Fitting a nanobody to a peptidase domain from Novosphingobium resinovorum

The chemical problem at this site was one of mixed character. Our target, a peptidase S24/S26A/S26B/S26C domain-containing protein from Novosphingobium resinovorum, offered strands lined with nonpolar and very small residues, bordered by charged ones. A binder had to cover the greasy surface, pair with exposed backbone and accommodate the charges, all at once.

The target sequence: MGPGTNIDDYVEEGTYKFDPDMLSRLTRAPHEKLFVARGDGDSMFPTLMNDDTVVIDTTQRVVNLRDRIWACSIHGAGAIKRLRPAADGKVEIISDNPAVKDDLVDATDIHIVGRVIWLGRRV

The starting nanobody: EVQLVESGGGLVQPGGSLRLSCAASGRTFIDLKYGWFRQAPGKGRELVASILALLNATYYPDSVEGRFTISRDNAKRMVYLQMNSLRAEDTAVYYCAAADIDQDIEDADYWGQGTQVTVSS

Modelled complex:
Amino acid sequence: MGPGTNIDDYVEEGTYKFDPDMLSRLTRAPHEKLFVARGDGDSMFPTLMNDDTVVIDTTQRVVNLRDRIWACSIHGAGAIKRLRPAADGKVEIISDNPAVKDDLVDATDIHIVGRVIWLGRRV
Amino acid sequence: EVQLVESGGGLVQPGGSLRLSCAASGRTFIDLKYGWFRQAPGKGRELVASILALLNATYYPDSVEGRFTISRDNAKRMVYLQMNSLRAEDTAVYYCAAADIDQDIEDADYWGQGTQVTVSS
Repeated sequence: MGPGTNIDDYVEEGTYKFDPDMLSRLTRAPHEKLFVARGDGDSMFPTLMNDDTVVIDTTQRVVNLRDRIWACSIHGAGAIKRLRPAADGKVEIISDNPAVKDDLVDATDIHIVGRVIWLGRRV
Repeated sequence: EVQLVESGGGLVQPGGSLRLSCAASGRTFIDLKYGWFRQAPGKGRELVASILALLNATYYPDSVEGRFTISRDNAKRMVYLQMNSLRAEDTAVYYCAAADIDQDIEDADYWGQGTQVTVSS
């Protein structure tokens, strides 16, 4: 649970309510364009673990910053990966788990859903 | 082309529950975002839930405060809205909408015909 000035009993089984002021410090996007998902799989271990809460800012869909974490579709499958722009219109797909190989794809083979702006973990 | 058909509306007492369904046909279901909107008489249309089907990622405005849950079944091409603890102010026509992943759900091109939900004692 991250810090918040107005967090009371908003954390329910299977749902999170975020402090609006915290979200405003993370992004200028309207809240209806911020989506909540749960981490699934281990390719981003230890950065992202199974059942972590992920907030996705869908107003940011251009991979123009190195080494940010993005929600995307790769070959029709949803994924959360660190992406790095590369030469010749390509994008590196970086798995933070060293046991998972990185990949290099044409930018046209990946559909960007949004930028991951927050990760949270129940402990 | 996407076609959306809502069902499950009706009359319910305050505190009751309803589950709305939205059947999607046409284009690939997984690549779209879906939303439930409602419009009460004399009011503007408002978003009450949305989902990115690809990632099962959701958004809810504060007004539904944990009472509504959007979900989807990718194999059946269905989007659902579970409405619990219903109040008189939830009375409205409820619409299912769909948009491409790179559009805002508020600007959706695909809309259902709507289903009436009436909460009255």

Numbering runs sequentially along each chain, not by an antibody scheme. At the start, the nanobody's CDR2 loop lay across the target's Phe35, Ala37, Gly78 and Val113, while CDR3 reached the target's Lys33 and Arg61. Each candidate was made by mutating the best nanobody so far, which I call the parent, and was compared with it. Every structure and outcome I describe was a model's prediction, and none came from an experiment.

1. Following isoleucine in place of Leu52, valine in place of Ala53 and isoleucine in place of Leu54, predicted binding was greatly reduced. In the parent, Leu52 rested on the target's Phe35, Leu54 lay against the target's Ser73 and Gly78, and Ala53 had no steady partner. The candidate could not be placed reliably. Three adjacent β-branched residues may have strained CDR2, but the mutations could not be judged separately.

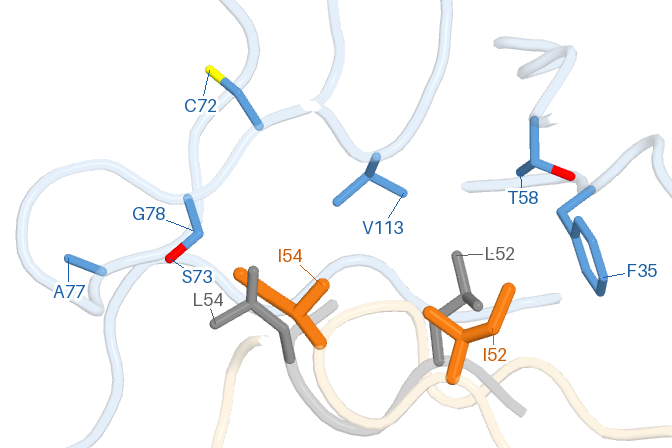
Isoleucines in place of Leu52 and Leu54 near the target's Phe35, Ser73 and Gly78, with old side chains gray, new ones orange and target residues blue. In every panel, a dashed line is a polar contact in that particular model; the description keeps to bonds found in a majority of the models.

2. I'd call asparagine in place of Leu54 a heavy loser for predicted binding. Leucine had covered the target's Ser73 and Gly78, whereas asparagine gave no dependable binding arrangement. The two are similar in size, so I inferred that polarity was the trouble: an amide is costly to bury without hydrogen-bond partners.

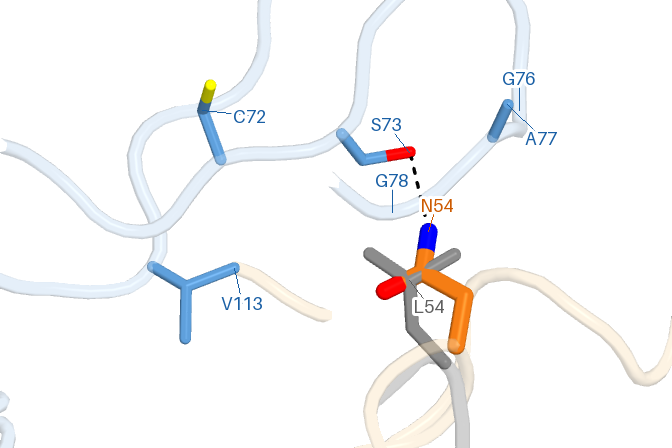
Asparagine in place of Leu54, with the target's Ser73, Ala77 and Gly78.

3. With leucine in place of Thr58, predicted binding went down. The backbone hydrogen bond from this position to the backbone of the target's Val36 survived, but the nanobody shifted, and its Leu55 picked up the target's Ala71. Threonine favors an extended strand, so it may have supported the backbone pairing better.

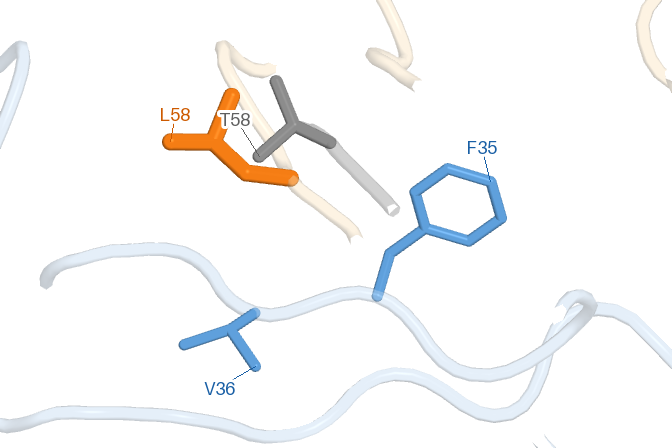
Leucine in place of Thr58, with the target's Phe35 and Val36.

4. Phenylalanine in place of Tyr59 left the modelled hold on the target about as it was. Both rings lay against the target's His31, Glu32 and Phe35, suggesting that the ring did the work and the hydroxyl added little. The parent kept its tyrosine.

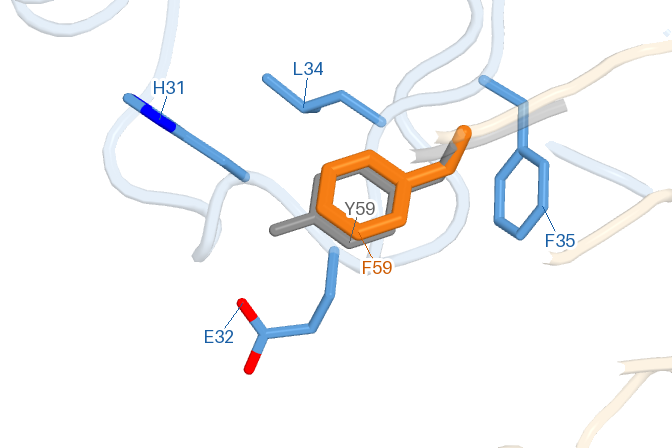
Phenylalanine in place of Tyr59, with the target's His31, Glu32 and Phe35.

5. Isoleucine in place of Ala99 probably made a better binder, by the model's reckoning. Neither residue at this CDR3 position made steady contact with the target, but the nanobody's Lys33, in CDR1, now leaned on the target's Phe35. The extra bulk may have organized the neighboring loops. This candidate became the parent.

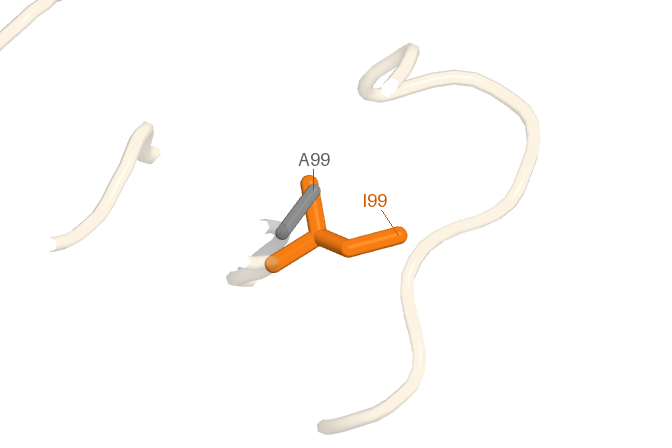
Isoleucine in place of Ala99, with no target residue close enough to be drawn.

6. With arginine in place of Ser50, the predicted hold loosened sharply. The small serine had sat against the target's Phe35, and with arginine the complex could not be modelled convincingly. A long, charged side chain probably found no room beside a ring already surrounded by the nanobody's Lys33, Leu52 and Tyr59.

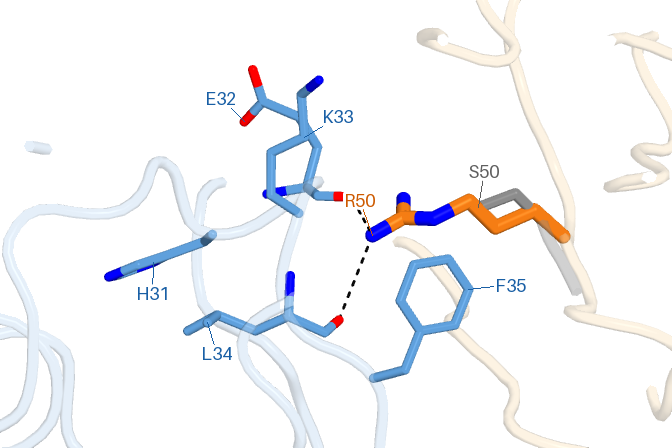
Arginine in place of Ser50, with the target's residues His31 through Phe35.

7. Following tyrosine in place of Leu52, leucine in place of Thr58 and arginine in place of Ile101, computed binding fell steeply. The parent's residues had met the target's Phe35, Val36 backbone and Val113, respectively, but the candidate found no trustworthy position. Leucine at 58 had already been unfavorable alone. A bulky ring and a charge at nonpolar contacts could each have added to the damage.

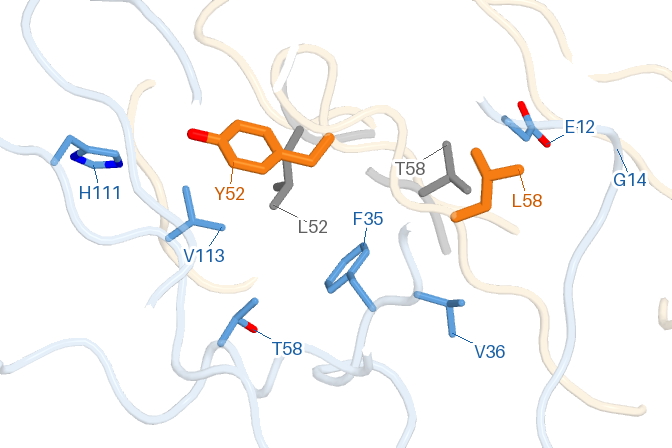
Tyrosine in place of Leu52 and leucine in place of Thr58, with the target's Phe35, Val36 and Val113.

8. I'd call tyrosine in place of Leu52, histidine in place of Leu54 and isoleucine in place of Leu55 a major loss for predicted binding. Between them, the leucines had covered the target's Phe35, Ser73, Gly78 and Val113. Without them, the nanobody's placement was uncertain. I suspected that this surface demanded a close aliphatic fit, though no single mutation could be blamed.

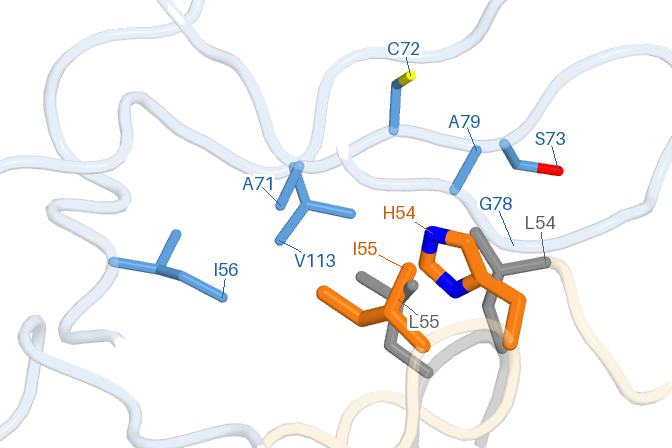
Histidine in place of Leu54 and isoleucine in place of Leu55, with the target's Ser73, Gly78 and Val113.

9. For alanine in place of Leu55, modelled binding went far down. Leucine had reached the target's Gly78 and Val113, and the shortened candidate had no reliable docking. Glycine, lacking a side chain, leaves room for a partner to fill, and a methyl group was probably too little.

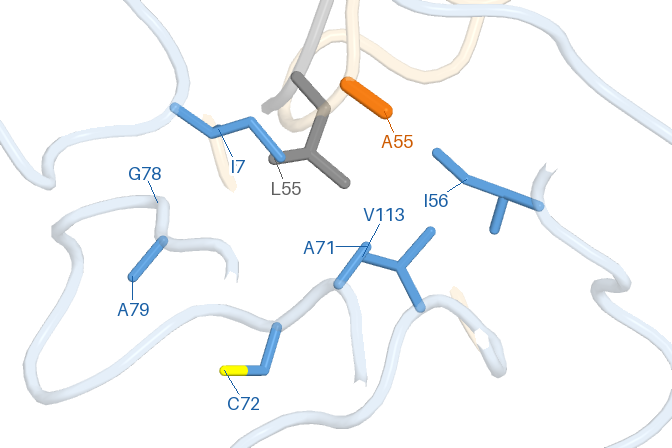
Alanine in place of Leu55, with the target's Ala71, Gly78 and Val113.

10. Tyrosine in place of Leu55 left the predicted hold much looser. The ring kept the target's Gly78 and Val113, added Ala71, Ala79 and Ile80, and hydrogen-bonded to the target's backbone at Cys72 and Ala79. However, the nanobody moved, and its Leu54 lost the target's Ser73. Despite those added contacts, tyrosine apparently fitted only by displacing the loop. Taken with alanine, this suggested a space sized for leucine.

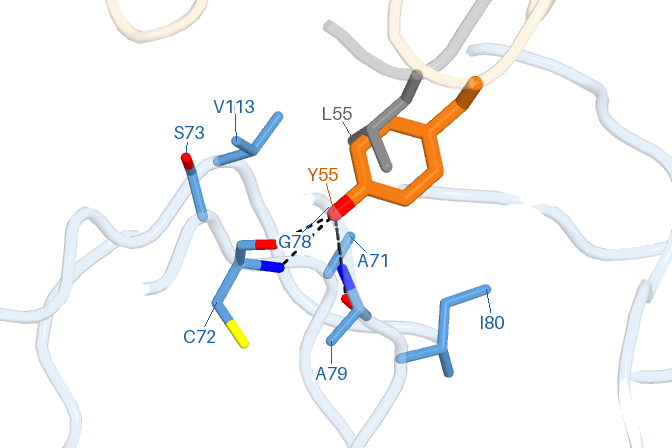
Tyrosine in place of Leu55, with the target's Ala71, Cys72, Gly78, Ala79, Ile80 and Val113.

11. Serine in place of Ala57 was predicted to make a far worse binder. Alanine had met the target's Ala37, right beside the backbone pairing, and serine yielded no credible complex. A single hydroxyl was the whole difference, so I inferred a tight, dry contact with little tolerance for a polar group.

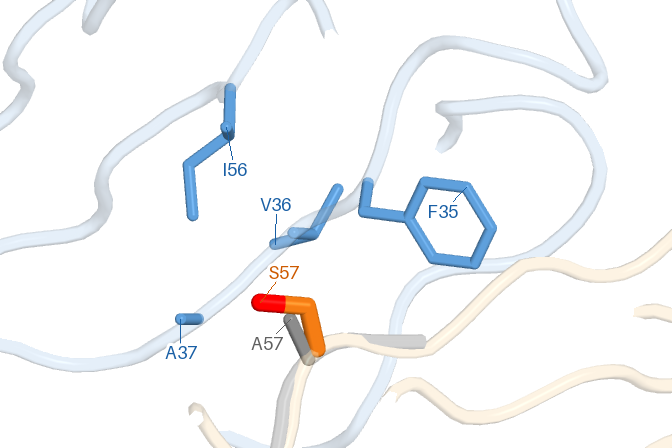
Serine in place of Ala57, laid onto the parent's pose, with the target's Phe35, Val36 and Ala37.

12. With tryptophan in place of Asp104, the computed hold loosened. Aspartate had formed a salt bridge with the target's Lys33. Tryptophan instead lay against that lysine and the target's Thr59, while the nanobody's Glu106 took over the salt bridge. Evidently the new surface and the substitute charge pair did not make up for the original.

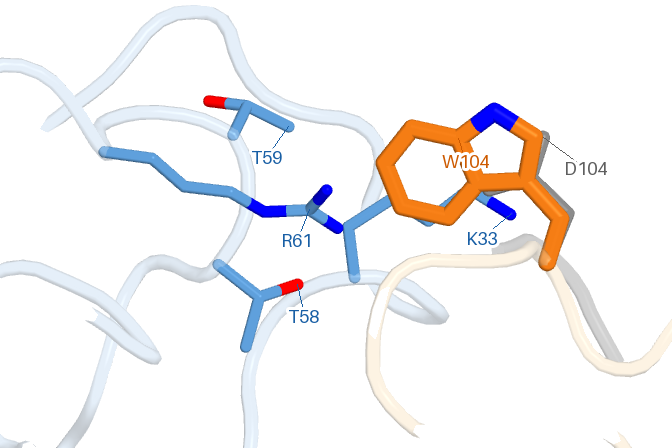
Tryptophan in place of Asp104, with the target's Lys33 and Thr59.

13. Following threonine in place of Ile30 and isoleucine in place of Leu54, predicted binding was enhanced. Ile30 had only grazed the target's Gly76, and threonine made no steady contact. Ile54 kept the target's Ser73 and Gly78 and added Ala77, while the nanobody's Leu55 gained the target's Ala71 and Ala79. The nanobody's Asp102 traded a backbone hydrogen bond to the target's Arg61 for a salt bridge. Better seating of CDR2 was plausible, but neither mutation was tested alone. Both passed into the new parent.

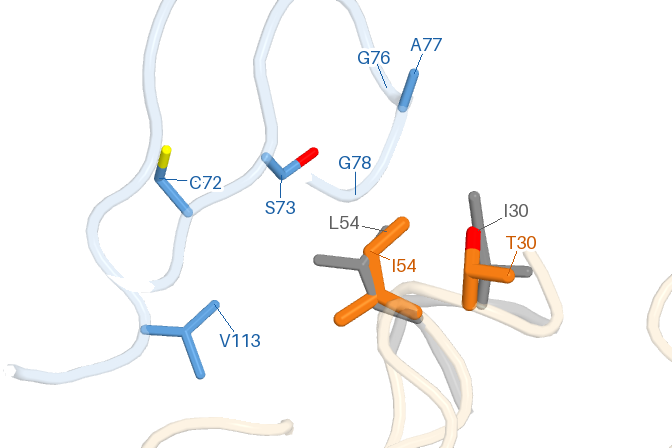
Threonine in place of Ile30 and isoleucine in place of Leu54, with the target's Ser73, Gly76, Ala77 and Gly78.

14. I'd call valine in place of Leu52 with arginine in place of Asn56 a serious loser for modelled binding. Leu52 had rested on the target's Phe35, and Asn56 had skimmed the target's Val36 and Ala37. The candidate settled into no dependable arrangement. Valine may have fallen short of the ring, or arginine may have disturbed the loop.

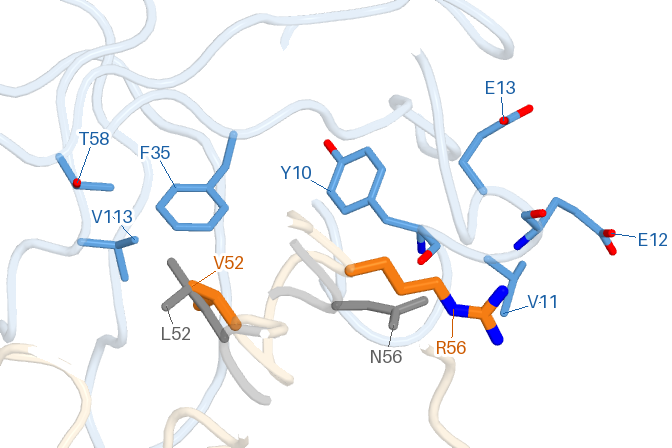
Valine in place of Leu52 and arginine in place of Asn56, with the target's Glu12, Phe35 and Val113.

15. For valine in place of Asn56 and valine in place of Asp102, predicted binding dropped a long way. Position 56 still only brushed the target. Val102 touched the target's Arg61 and hydrogen-bonded to it through the backbone, but lost aspartate's salt bridge and its hydrogen bond to the target's His111. The nanobody shifted, its Leu55 left the target's Val113, and its Glu106 approached the like-charged target Glu32. Losing the carboxylate was a plausible cause, though so was altering the CDR2 turn.

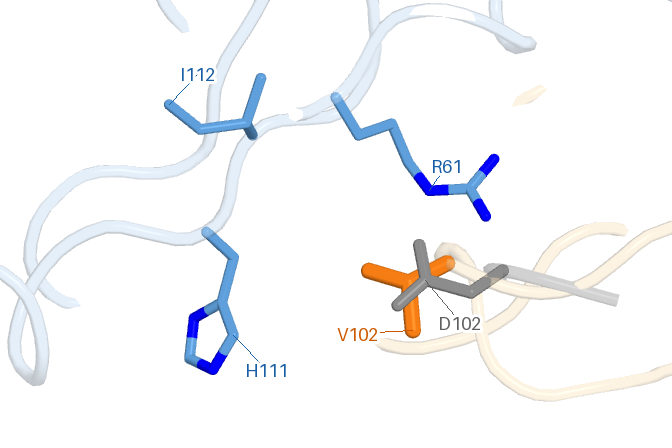
Valine in place of Asp102, with the target's Arg61 and His111.

16. Glutamate in place of Ile101 and leucine in place of Glu106 left the expected hold far looser. Position 106 had no steady partner before or after. Glu101 still met the target's Val113, putting a charged residue on nonpolar surface, which I suspected was costly. The binding position changed, and despite some new contacts, the nanobody's Lys33, Ile54 and Leu55 lost the target's Phe35, Ala77 and Gly78, respectively.

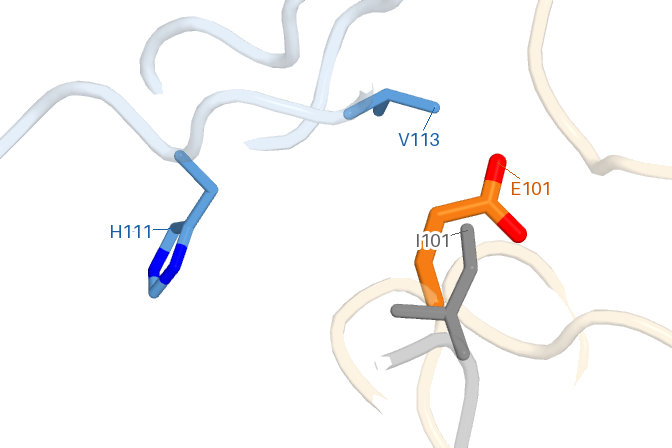
Glutamate in place of Ile101, with the target's His111 and Val113.

17. Valine in place of Tyr59, with glutamines in place of Asp102 and Asp104, gave a much poorer predicted binder. Valine kept the target's Glu32 and Phe35 and gained Leu34, but lost His31. Gln102 hydrogen-bonded through its backbone to the target's Arg61, and Gln104 bonded to the target's Lys33 and Thr58, yet both salt bridges were gone. The nanobody's Glu106 again neared the target's Glu32. Neutral amides may have been weak substitutes for the acids, although the missing ring could also have mattered.

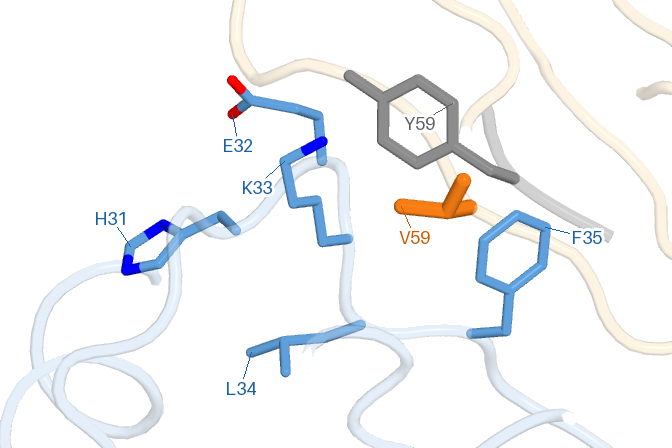
Valine in place of Tyr59, with the target's His31, Glu32, Leu34 and Phe35.

18. With methionine in place of Tyr34, valine in place of Ala53 and glycine in place of Gln103, the predicted hold tightened, and all three were kept. None of these positions touched the target steadily, before or after. The nanobody's Asp102 regained its backbone hydrogen bond to the target's Arg61, while its Ser50 and Leu55 lost the target's Phe35 and Ala79, respectively. The contacts did not readily explain the gain, which may have come from loop shape.

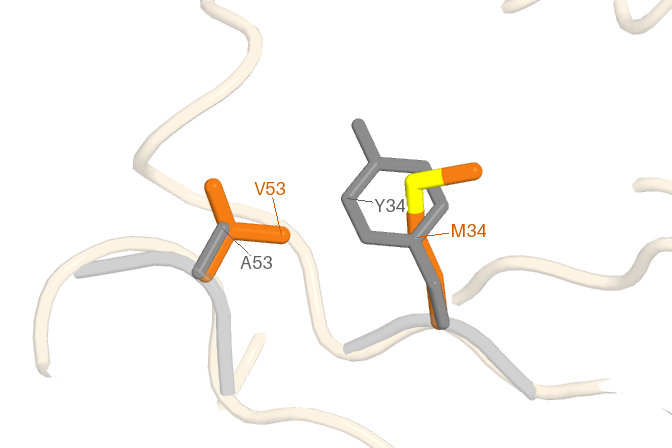
Methionine in place of Tyr34 and valine in place of Ala53, with no target residue close enough to be drawn.

That candidate was the best overall, with a confidently modelled interface and far better predicted binding than the start. It carried Thr30, Met34, Val53, Ile54, Ile99 and Gly103. Since Val53 and Ile54 had also appeared in the first candidate, isoleucine at 52 became the main suspect there, although the backgrounds differed.

The final nanobody: EVQLVESGGGLVQPGGSLRLSCAASGRTFTDLKMGWFRQAPGKGRELVASILVILNATYYPDSVEGRFTISRDNAKRMVYLQMNSLRAEDTAVYYCAAIDIDGDIEDADYWGQGTQVTVSS

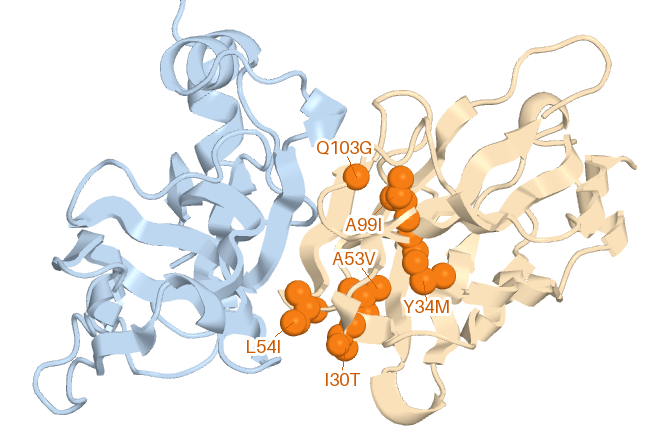
The whole final complex, with the target pale blue, the nanobody pale orange and side chains that differ from the start as orange spheres.

So what did this target want? The predictions favored a closely fitted, nonpolar CDR2: leucine at 52 against the target's Phe35, an aliphatic residue at 54 over its Ala77 and Gly78, leucine at 55 against its Ala71, Gly78 and Val113, and alanine at 57 against its Ala37. They favored threonine at 58, pairing with the backbone of the target's Val36, and an aromatic ring at 59. In CDR3, they favored isoleucine at 101 on the target's Val113, with aspartates at 102 and 104 facing the target's Arg61 and Lys33. The evidence for 52, 101 and 102 came only from combined mutations.

The things to avoid, by these predictions, were a long, charged residue at 50, polar groups at 54 or 57, a much smaller or larger residue at 55, and removal of the acids at the rim. The predicted gains all came with the central contacts preserved, and mostly involved positions with little or no contact of their own.